# Fitting an antibody to an AlpA family phage regulatory protein

How does an antibody hold a surface that is both greasy and acidic? This site on an AlpA family phage regulatory protein from Enterobacterales mixes glutamates with tryptophan, valine and histidine along a helical stretch, with loops close by. A binder must cover the nonpolar atoms while leaving each carboxylate either water or a polar partner.

Target: MKAQNHSLSALPTTGMIRPKNLALLLGISESTIWRKVKNGTLPRPIKLSERVSAFDAIEINHWLVECRGETL

Starting antibody Fv: VH: EVQLLESGGGLVQPGGSLRLSCAASGFTFYLYSMSWVRQAPGKGLEWVSTIGLLGNKKYDAESVKGRFTISRDNSKNTLYLQMNSLRAEDTAVYYCAKSPYDVYGLRFVRYLDPWGQGTLVTVSS VL: QSALTQPRSVSGSPGQSVTISCTGTRSDVGRLNYISWYQQHPGKAPKVIIYDVSKRASGVPDRFSGSKSGNTASLTISGLQAEDEADYYCSARVNRKYLFGGGTKVTVL

Structure prediction before any mutation:
Amino acid sequence: MKAQNHSLSALPTTGMIRPKNLALLLGISESTIWRKVKNGTLPRPIKLSERVSAFDAIEINHWLVECRGETL
Amino acid sequence: EVQLLESGGGLVQPGGSLRLSCAASGFTFYLYSMSWVRQAPGKGLEWVSTIGLLGNKKYDAESVKGRFTISRDNSKNTLYLQMNSLRAEDTAVYYCAKSPYDVYGLRFVRYLDPWGQGTLVTVSS
Amino acid sequence: QSALTQPRSVSGSPGQSVTISCTGTRSDVGRLNYISWYQQHPGKAPKVIIYDVSKRASGVPDRFSGSKSGNTASLTISGLQAEDEADYYCSARVNRKYLFGGGTKVTVL
Repeated sequence: MKAQNHSLSALPTTGMIRPKNLALLLGISESTIWRKVKNGTLPRPIKLSERVSAFDAIEINHWLVECRGETL
Repeated sequence: EVQLLESGGGLVQPGGSLRLSCAASGFTFYLYSMSWVRQAPGKGLEWVSTIGLLGNKKYDAESVKGRFTISRDNSKNTLYLQMNSLRAEDTAVYYCAKSPYDVYGLRFVRYLDPWGQGTLVTVSS
Repeated sequence: QSALTQPRSVSGSPGQSVTISCTGTRSDVGRLNYISWYQQHPGKAPKVIIYDVSKRASGVPDRFSGSKSGNTASLTISGLQAEDEADYYCSARVNRKYLFGGGTKVTVL
């Protein structure tokens, strides 16, 4: 099984990612997603409606690449 | 067309403070890491500071650590450099520069392109 | 003192080749391939011409080439032209920091 090493490569490269799906793809809780948004360590989502927010996949992918670049 | 326009340079006394700005246009600013590089008159290039996409990751040259603070306002497409406790050796043209993103390599490239035209800071009594 | 060592100047006649060295350490130039070269004409901002040791930036003539051996990177300008007269800086990216050479003035005789 190779899911843990390739979960980030399965992220959408365009479009919107709902918070529950992003949490699953990142392997963290949805409450952690919202805490990171609040403290500025995760890109802010776009509000699609009063109760619906989603993340821009392009922005998330750039952010993840930055996170990887920290080690090199 | 990508443009980087620095401002805020000028004459300042030793121990003084100055804030530089870099207005960015022609690209989606919040997707890119940004840097300041300086060049003393008649001298070479010296990297000063780099800031990540969200503004929470910052890296400073040892020569300015504790005195200079890089920041960004992604809602205004603007990069800043707050310079405190200025010294004569901080006299330089300060350039704003962008790190390109390689969509095929899925990485930020490890060079700076483009650069702004620079703003002169002179620290003198 | 610059982190990377370059000669202060090199010169050549039109049509000749010049080579600029950039010497660092194993940890910056030797082991990593994040080597870039910047061209700066008087009064202008630097512009990247070579990256990843040997790759030309968009629009850069193929008379510019880069290479590396051991802890030394090299920029070669073949077919030297008057507009190549400028200052040239090597750079290495290491641990999120940019290192620059002291710069080399290329003079076209």

Every verdict on binding, like every structure, is computed rather than measured. Binder residues carry HC (heavy chain) or LC (light chain), and all others belong to the target. Numbering runs sequentially along each chain. Each variant is built on, and compared with, the incumbent, the best design so far.

## HC L53A

Q: After HC L53A, is the antibody predicted to bind more or less avidly?

A: Far less avidly, it seems. In CDR-H2, HC L53 rests against H62 and E66 and forms a backbone hydrogen bond with E66. The alanine variant has no reliable pose, so lost packing is only an inferred cause.

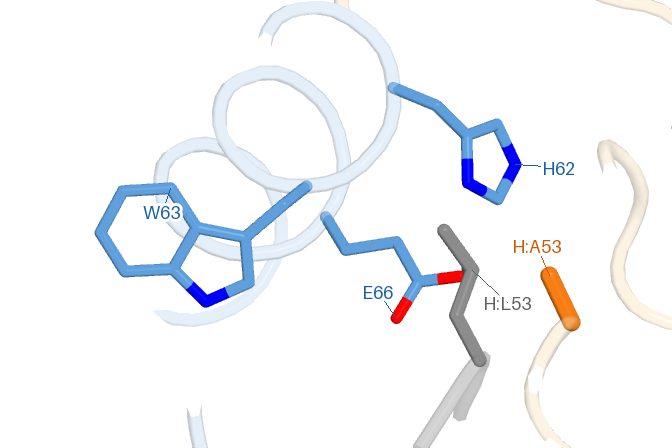
HC L53A near target H62, W63 and E66, with the old side chain gray, the new one orange and target residues blue. Dashes in these pictures mark polar contacts in a single prediction; a bond that most other predictions lack is treated as absent in the text.

## HC L53A and HC L54F

Q: If we made HC L53A together with HC L54F, would the antibody lose grip?

A: Yes, its predicted grip loosens greatly. HC L54 normally nestles among T41, L42, P43 and W63. Enlarging it fails to compensate for shrinking its neighbor, and without a trustworthy pose we cannot trace the new contacts.

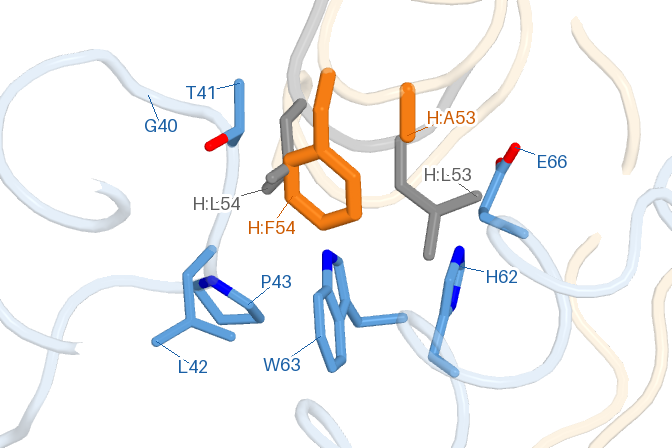
HC L53A and HC L54F beside target T41, L42, P43, H62, W63 and E66.

## HC S33A

Q: If the antibody carried HC S33A, would binding strengthen?

A: Yes, it is predicted to, and this variant becomes the incumbent. The CDR-H1 serine has no lasting target contact, while alanine just grazes T71, and HC F108 leaves E66. These contacts do not explain the gain.

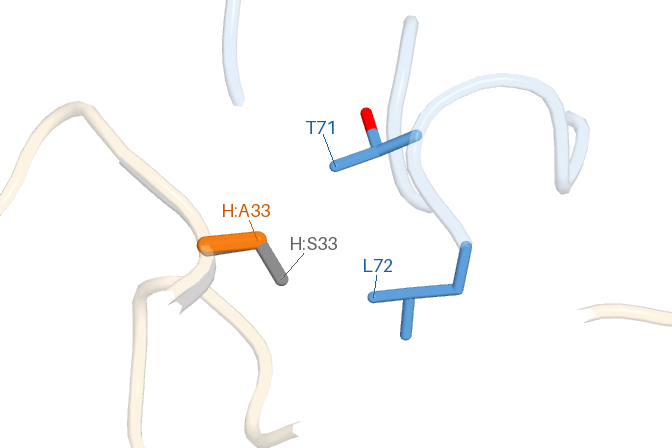
HC S33A near target T71 and L72.

## HC L54F

Q: Is the HC L54F variant predicted to be the better binder?

A: No, far worse, even with HC L53 intact. Leucine spans the T41 to P43 loop and W63, whereas phenylalanine yields no dependable pose. Perhaps a broad, rigid ring fits this junction poorly.

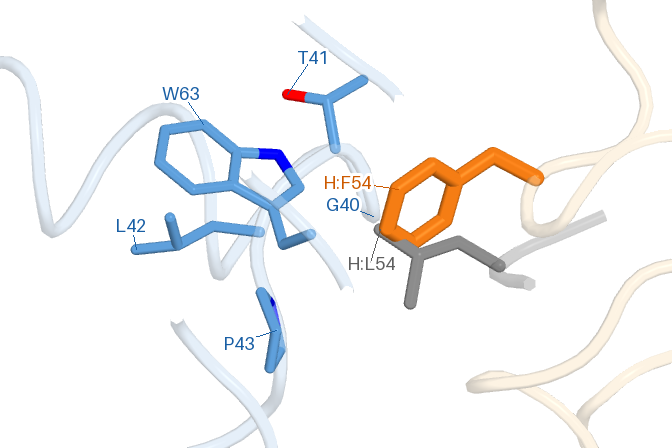
HC L54F beside target G40, T41, L42, P43 and W63.

## HC L53A on the HC S33A background

Q: With HC S33A in place, does HC L53A make binding more or less avid?

A: Much less avid, by prediction. Removing the leucine that lies against H62 and E66 again leaves the pose uncertain, suggesting that a methyl group is too short.

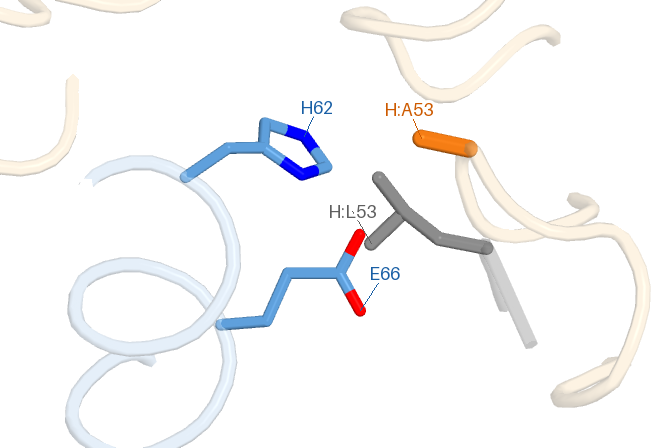
HC L53A near target H62 and E66.

## HC Y30R and HC Y101V

Q: Would a variant with HC Y30R and HC Y101V lose its hold?

A: No, its modelled hold tightens, and both mutations join the incumbent. In CDR-H1, HC Y30 touches and hydrogen-bonds to E59; arginine instead forms salt bridges with D56 and E59, a natural match for this acidic patch. In CDR-H3, HC Y101 contacts H62, while valine reaches V65 as well. HC L53 also gains packing against W63. Because the mutations arrive together, neither can claim the credit.

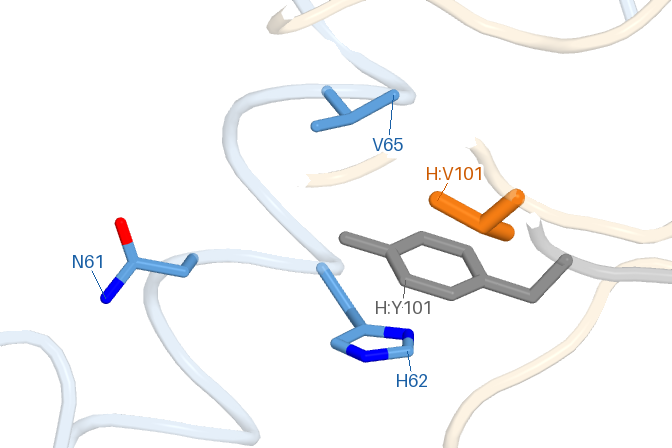
HC Y101V near target N61, H62 and V65.

## HC L54F after HC Y30R and HC Y101V

Q: Would this incumbent bind more strongly if it carried HC L54F?

A: No, predicted binding weakens sharply. Leucine's fit against T41, L42, P43 and W63 again gives way to an unresolved pose, despite the improvements elsewhere.

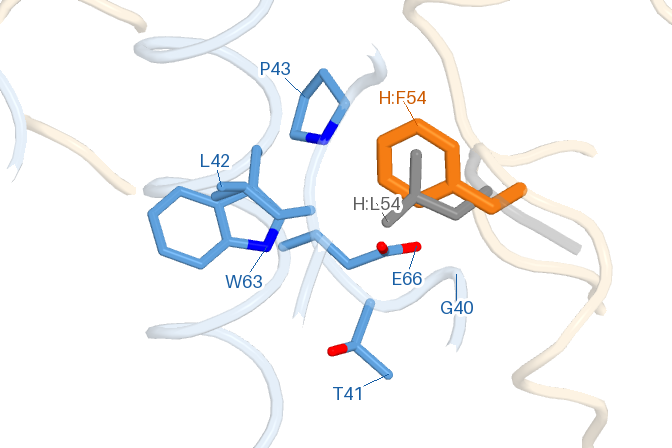
HC L54F beside target G40 to P43, W63 and E66.

## HC R107E

Q: Does HC R107E give a better predicted binder?

A: No, a worse one. Either side chain at this CDR-H3 position merely brushes V65, and HC L106 actually gains contact with V65. The contacts leave the loss unexplained, though added negative charge may be unwelcome near an acidic helix.

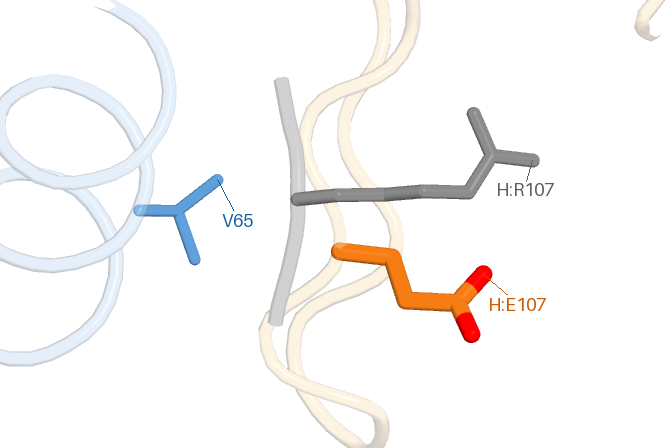
HC R107E near target V65.

## HC L54F and HC G55L

Q: After HC L54F and HC G55L, should we expect more or less avid binding?

A: Far less avid, the prediction says. Phenylalanine keeps leucine's contacts with P43 and W63 but loses T41 and L42. Where glycine has no steady partner, HC L55 meets T41, E66 and C67, and both new residues make backbone hydrogen bonds to E66. Meanwhile HC R30 loses its salt bridge to D56, and HC L53 leaves W63. The added bulk may disrupt a better arrangement.

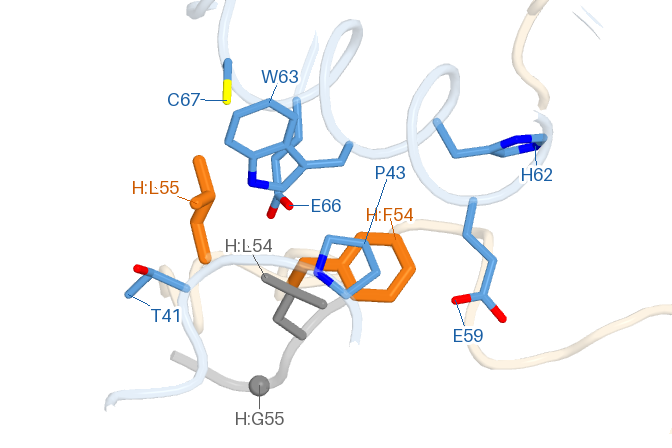
HC L54F and HC G55L near target T41, P43, W63, E66 and C67.

## HC L53A after HC Y30R and HC Y101V

Q: Would HC L53A loosen the present incumbent's grip?

A: Yes, its computed grip slackens severely. This time there is a pose to inspect: alanine retains the backbone hydrogen bond to E66 but loses leucine's packing against W63 and E66. The HC R30 salt bridge to D56 and the HC L31 backbone hydrogen bond to H62 also disappear. The leucine may therefore help seat the neighboring loop.

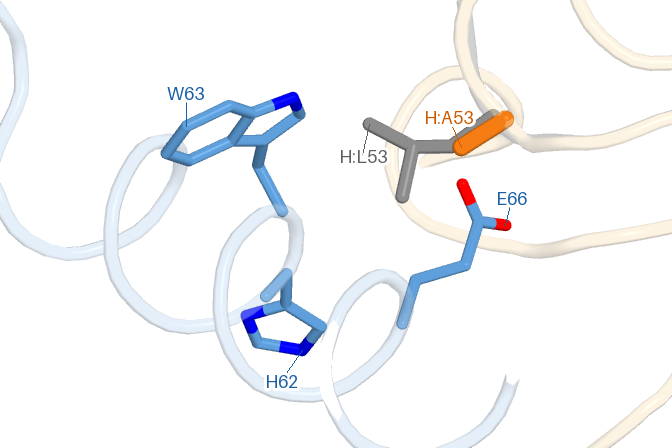
HC L53A beside target H62, W63 and E66.

## HC F108Y

Q: If the binder carried HC F108Y, would it bind more strongly?

A: No, predicted binding stays about the same, so the incumbent stands. In CDR-H3, phenylalanine lies against V65, G69 and L72, while the more polar tyrosine only skims V65. That packing apparently contributes little on balance.

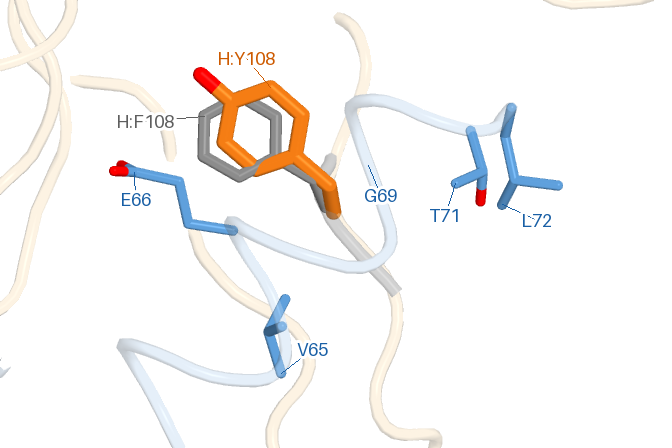
HC F108Y near target V65, E66, G69, T71 and L72.

## HC R110G

Q: Is the HC R110G variant predicted to bind better?

A: Yes, and it becomes the incumbent. This CDR-H3 arginine hardly reaches G69, and glycine makes no consistent contact. Elsewhere, HC L106 settles against N61, LC Y34 meets L72, and LC R93 hydrogen-bonds to the G69 backbone, although HC V103 leaves H62. A smaller, more flexible residue may let the surrounding loops fit more closely.

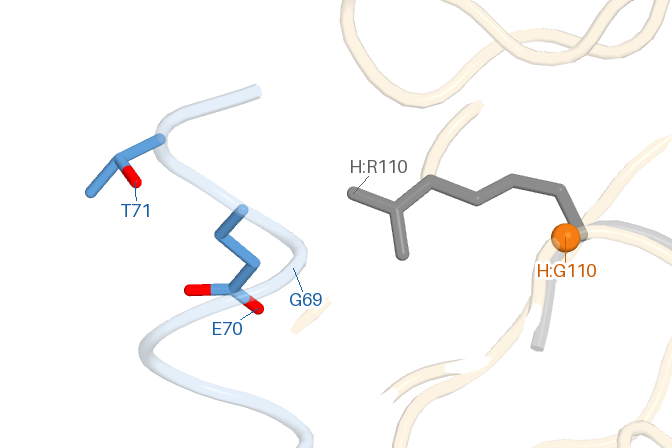
HC R110G near target G69, E70 and T71.

## HC L54F and HC G55L after HC R110G

Q: On this background, do HC L54F and HC G55L make binding more or less avid?

A: Far less avid, as modelled. The ring trades T41 and L42 for E59 and H62, keeping P43 and W63. HC L55 again reaches T41, E66 and C67, and both backbone hydrogen bonds to E66 return. HC N56 gains a hydrogen bond to the G40 backbone and LC R96 a salt bridge to E70, but HC L53 loses its packing with W63, as does HC K57 with E70. New contacts need not repay those they displace.

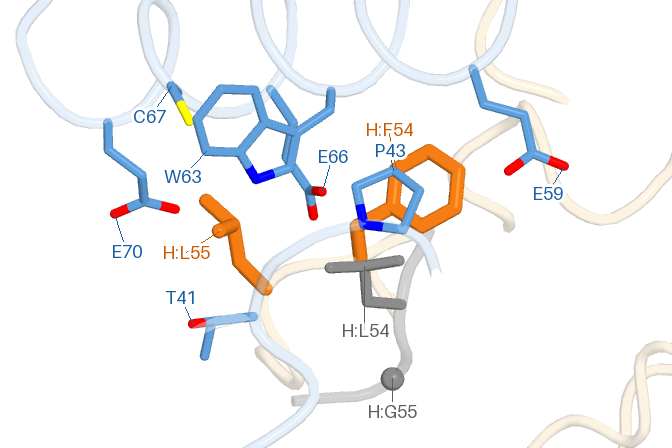
HC L54F and HC G55L beside target T41, P43, E59, W63, E66, C67 and E70.

## HC L31P

Q: If the HC L31P variant were made, would it lose grip?

A: Yes, its grip is expected to loosen. Proline preserves this CDR-H1 leucine's packing with E59 and H62 but loses the backbone hydrogen bond to H62, and the pose shifts. HC L106 and HC F108 move onto V65, and HC L106 gains a backbone hydrogen bond to R68. However, HC K57 stops packing against E70, HC Y59 loses its hydrogen bond there, and LC Y34 leaves L72. Proline's constrained backbone may be responsible.

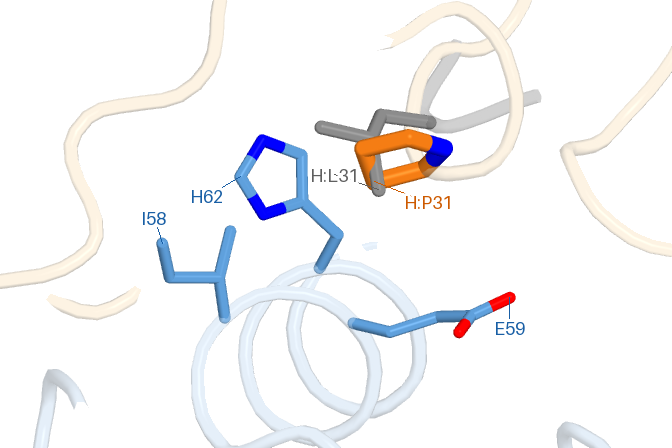
HC L31P near target I58, E59 and H62.

## HC V101Y and HC F108L

Q: Would HC V101Y with HC F108L strengthen binding?

A: No, it is predicted to weaken instead. The restored tyrosine adds V65 to valine's contact with H62, while leucine gives up phenylalanine's G69 contact and scarcely reaches V65. HC L31 trades packing with H62 for I58, and E70 loses its packing with HC K57 and its hydrogen bond with HC Y59. Those losses may matter, but we cannot blame either mutation alone.

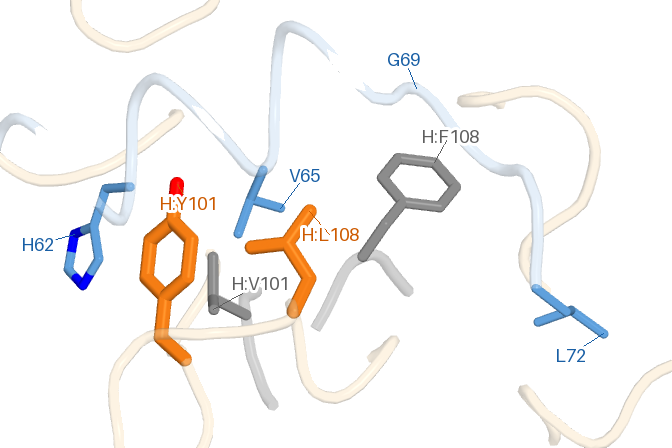
HC V101Y and HC F108L near target H62, V65, G69 and L72.

## The resulting design

The best design carries HC Y30R, HC S33A, HC Y101V and HC R110G. It is predicted to bind far better than the start, with moderate confidence in the modelled interface.

Final antibody Fv: VH: EVQLLESGGGLVQPGGSLRLSCAASGFTFRLYAMSWVRQAPGKGLEWVSTIGLLGNKKYDAESVKGRFTISRDNSKNTLYLQMNSLRAEDTAVYYCAKSPVDVYGLRFVGYLDPWGQGTLVTVSS VL: QSALTQPRSVSGSPGQSVTISCTGTRSDVGRLNYISWYQQHPGKAPKVIIYDVSKRASGVPDRFSGSKSGNTASLTISGLQAEDEADYYCSARVNRKYLFGGGTKVTVL

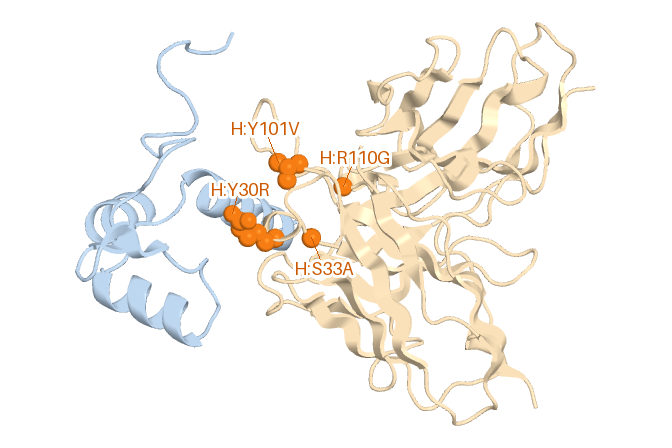
The whole final complex, with the target pale blue, the binder pale orange and the side chains that differ from the start as orange spheres.

## What does this target want from a binder?

Above all, the predictions favor branched aliphatic side chains in CDR-H2: HC L53 against W63 and E66, and HC L54 between W63 and the T41 to P43 loop. Nearby, they favor covering H62 with HC L31, HC Y32 and HC V101, keeping the backbone hydrogen bond of HC L31.

Around that core, the favored design offers the acids cationic or hydrogen-bonding partners. HC R30 pairs with E59, though its benefit appears only together with HC V101. HC K57, HC Y59 and LC R96 engage E70, while LC R93 bonds to the G69 backbone. Small residues are preferred at HC 33 and HC 110, and HC 108 accepts phenylalanine or tyrosine.

The predictions argue against alanine at HC 53, phenylalanine at HC 54 with or without leucine at HC 55, proline at HC 31, glutamate at HC 107, and tyrosine at HC 101 combined with leucine at HC 108.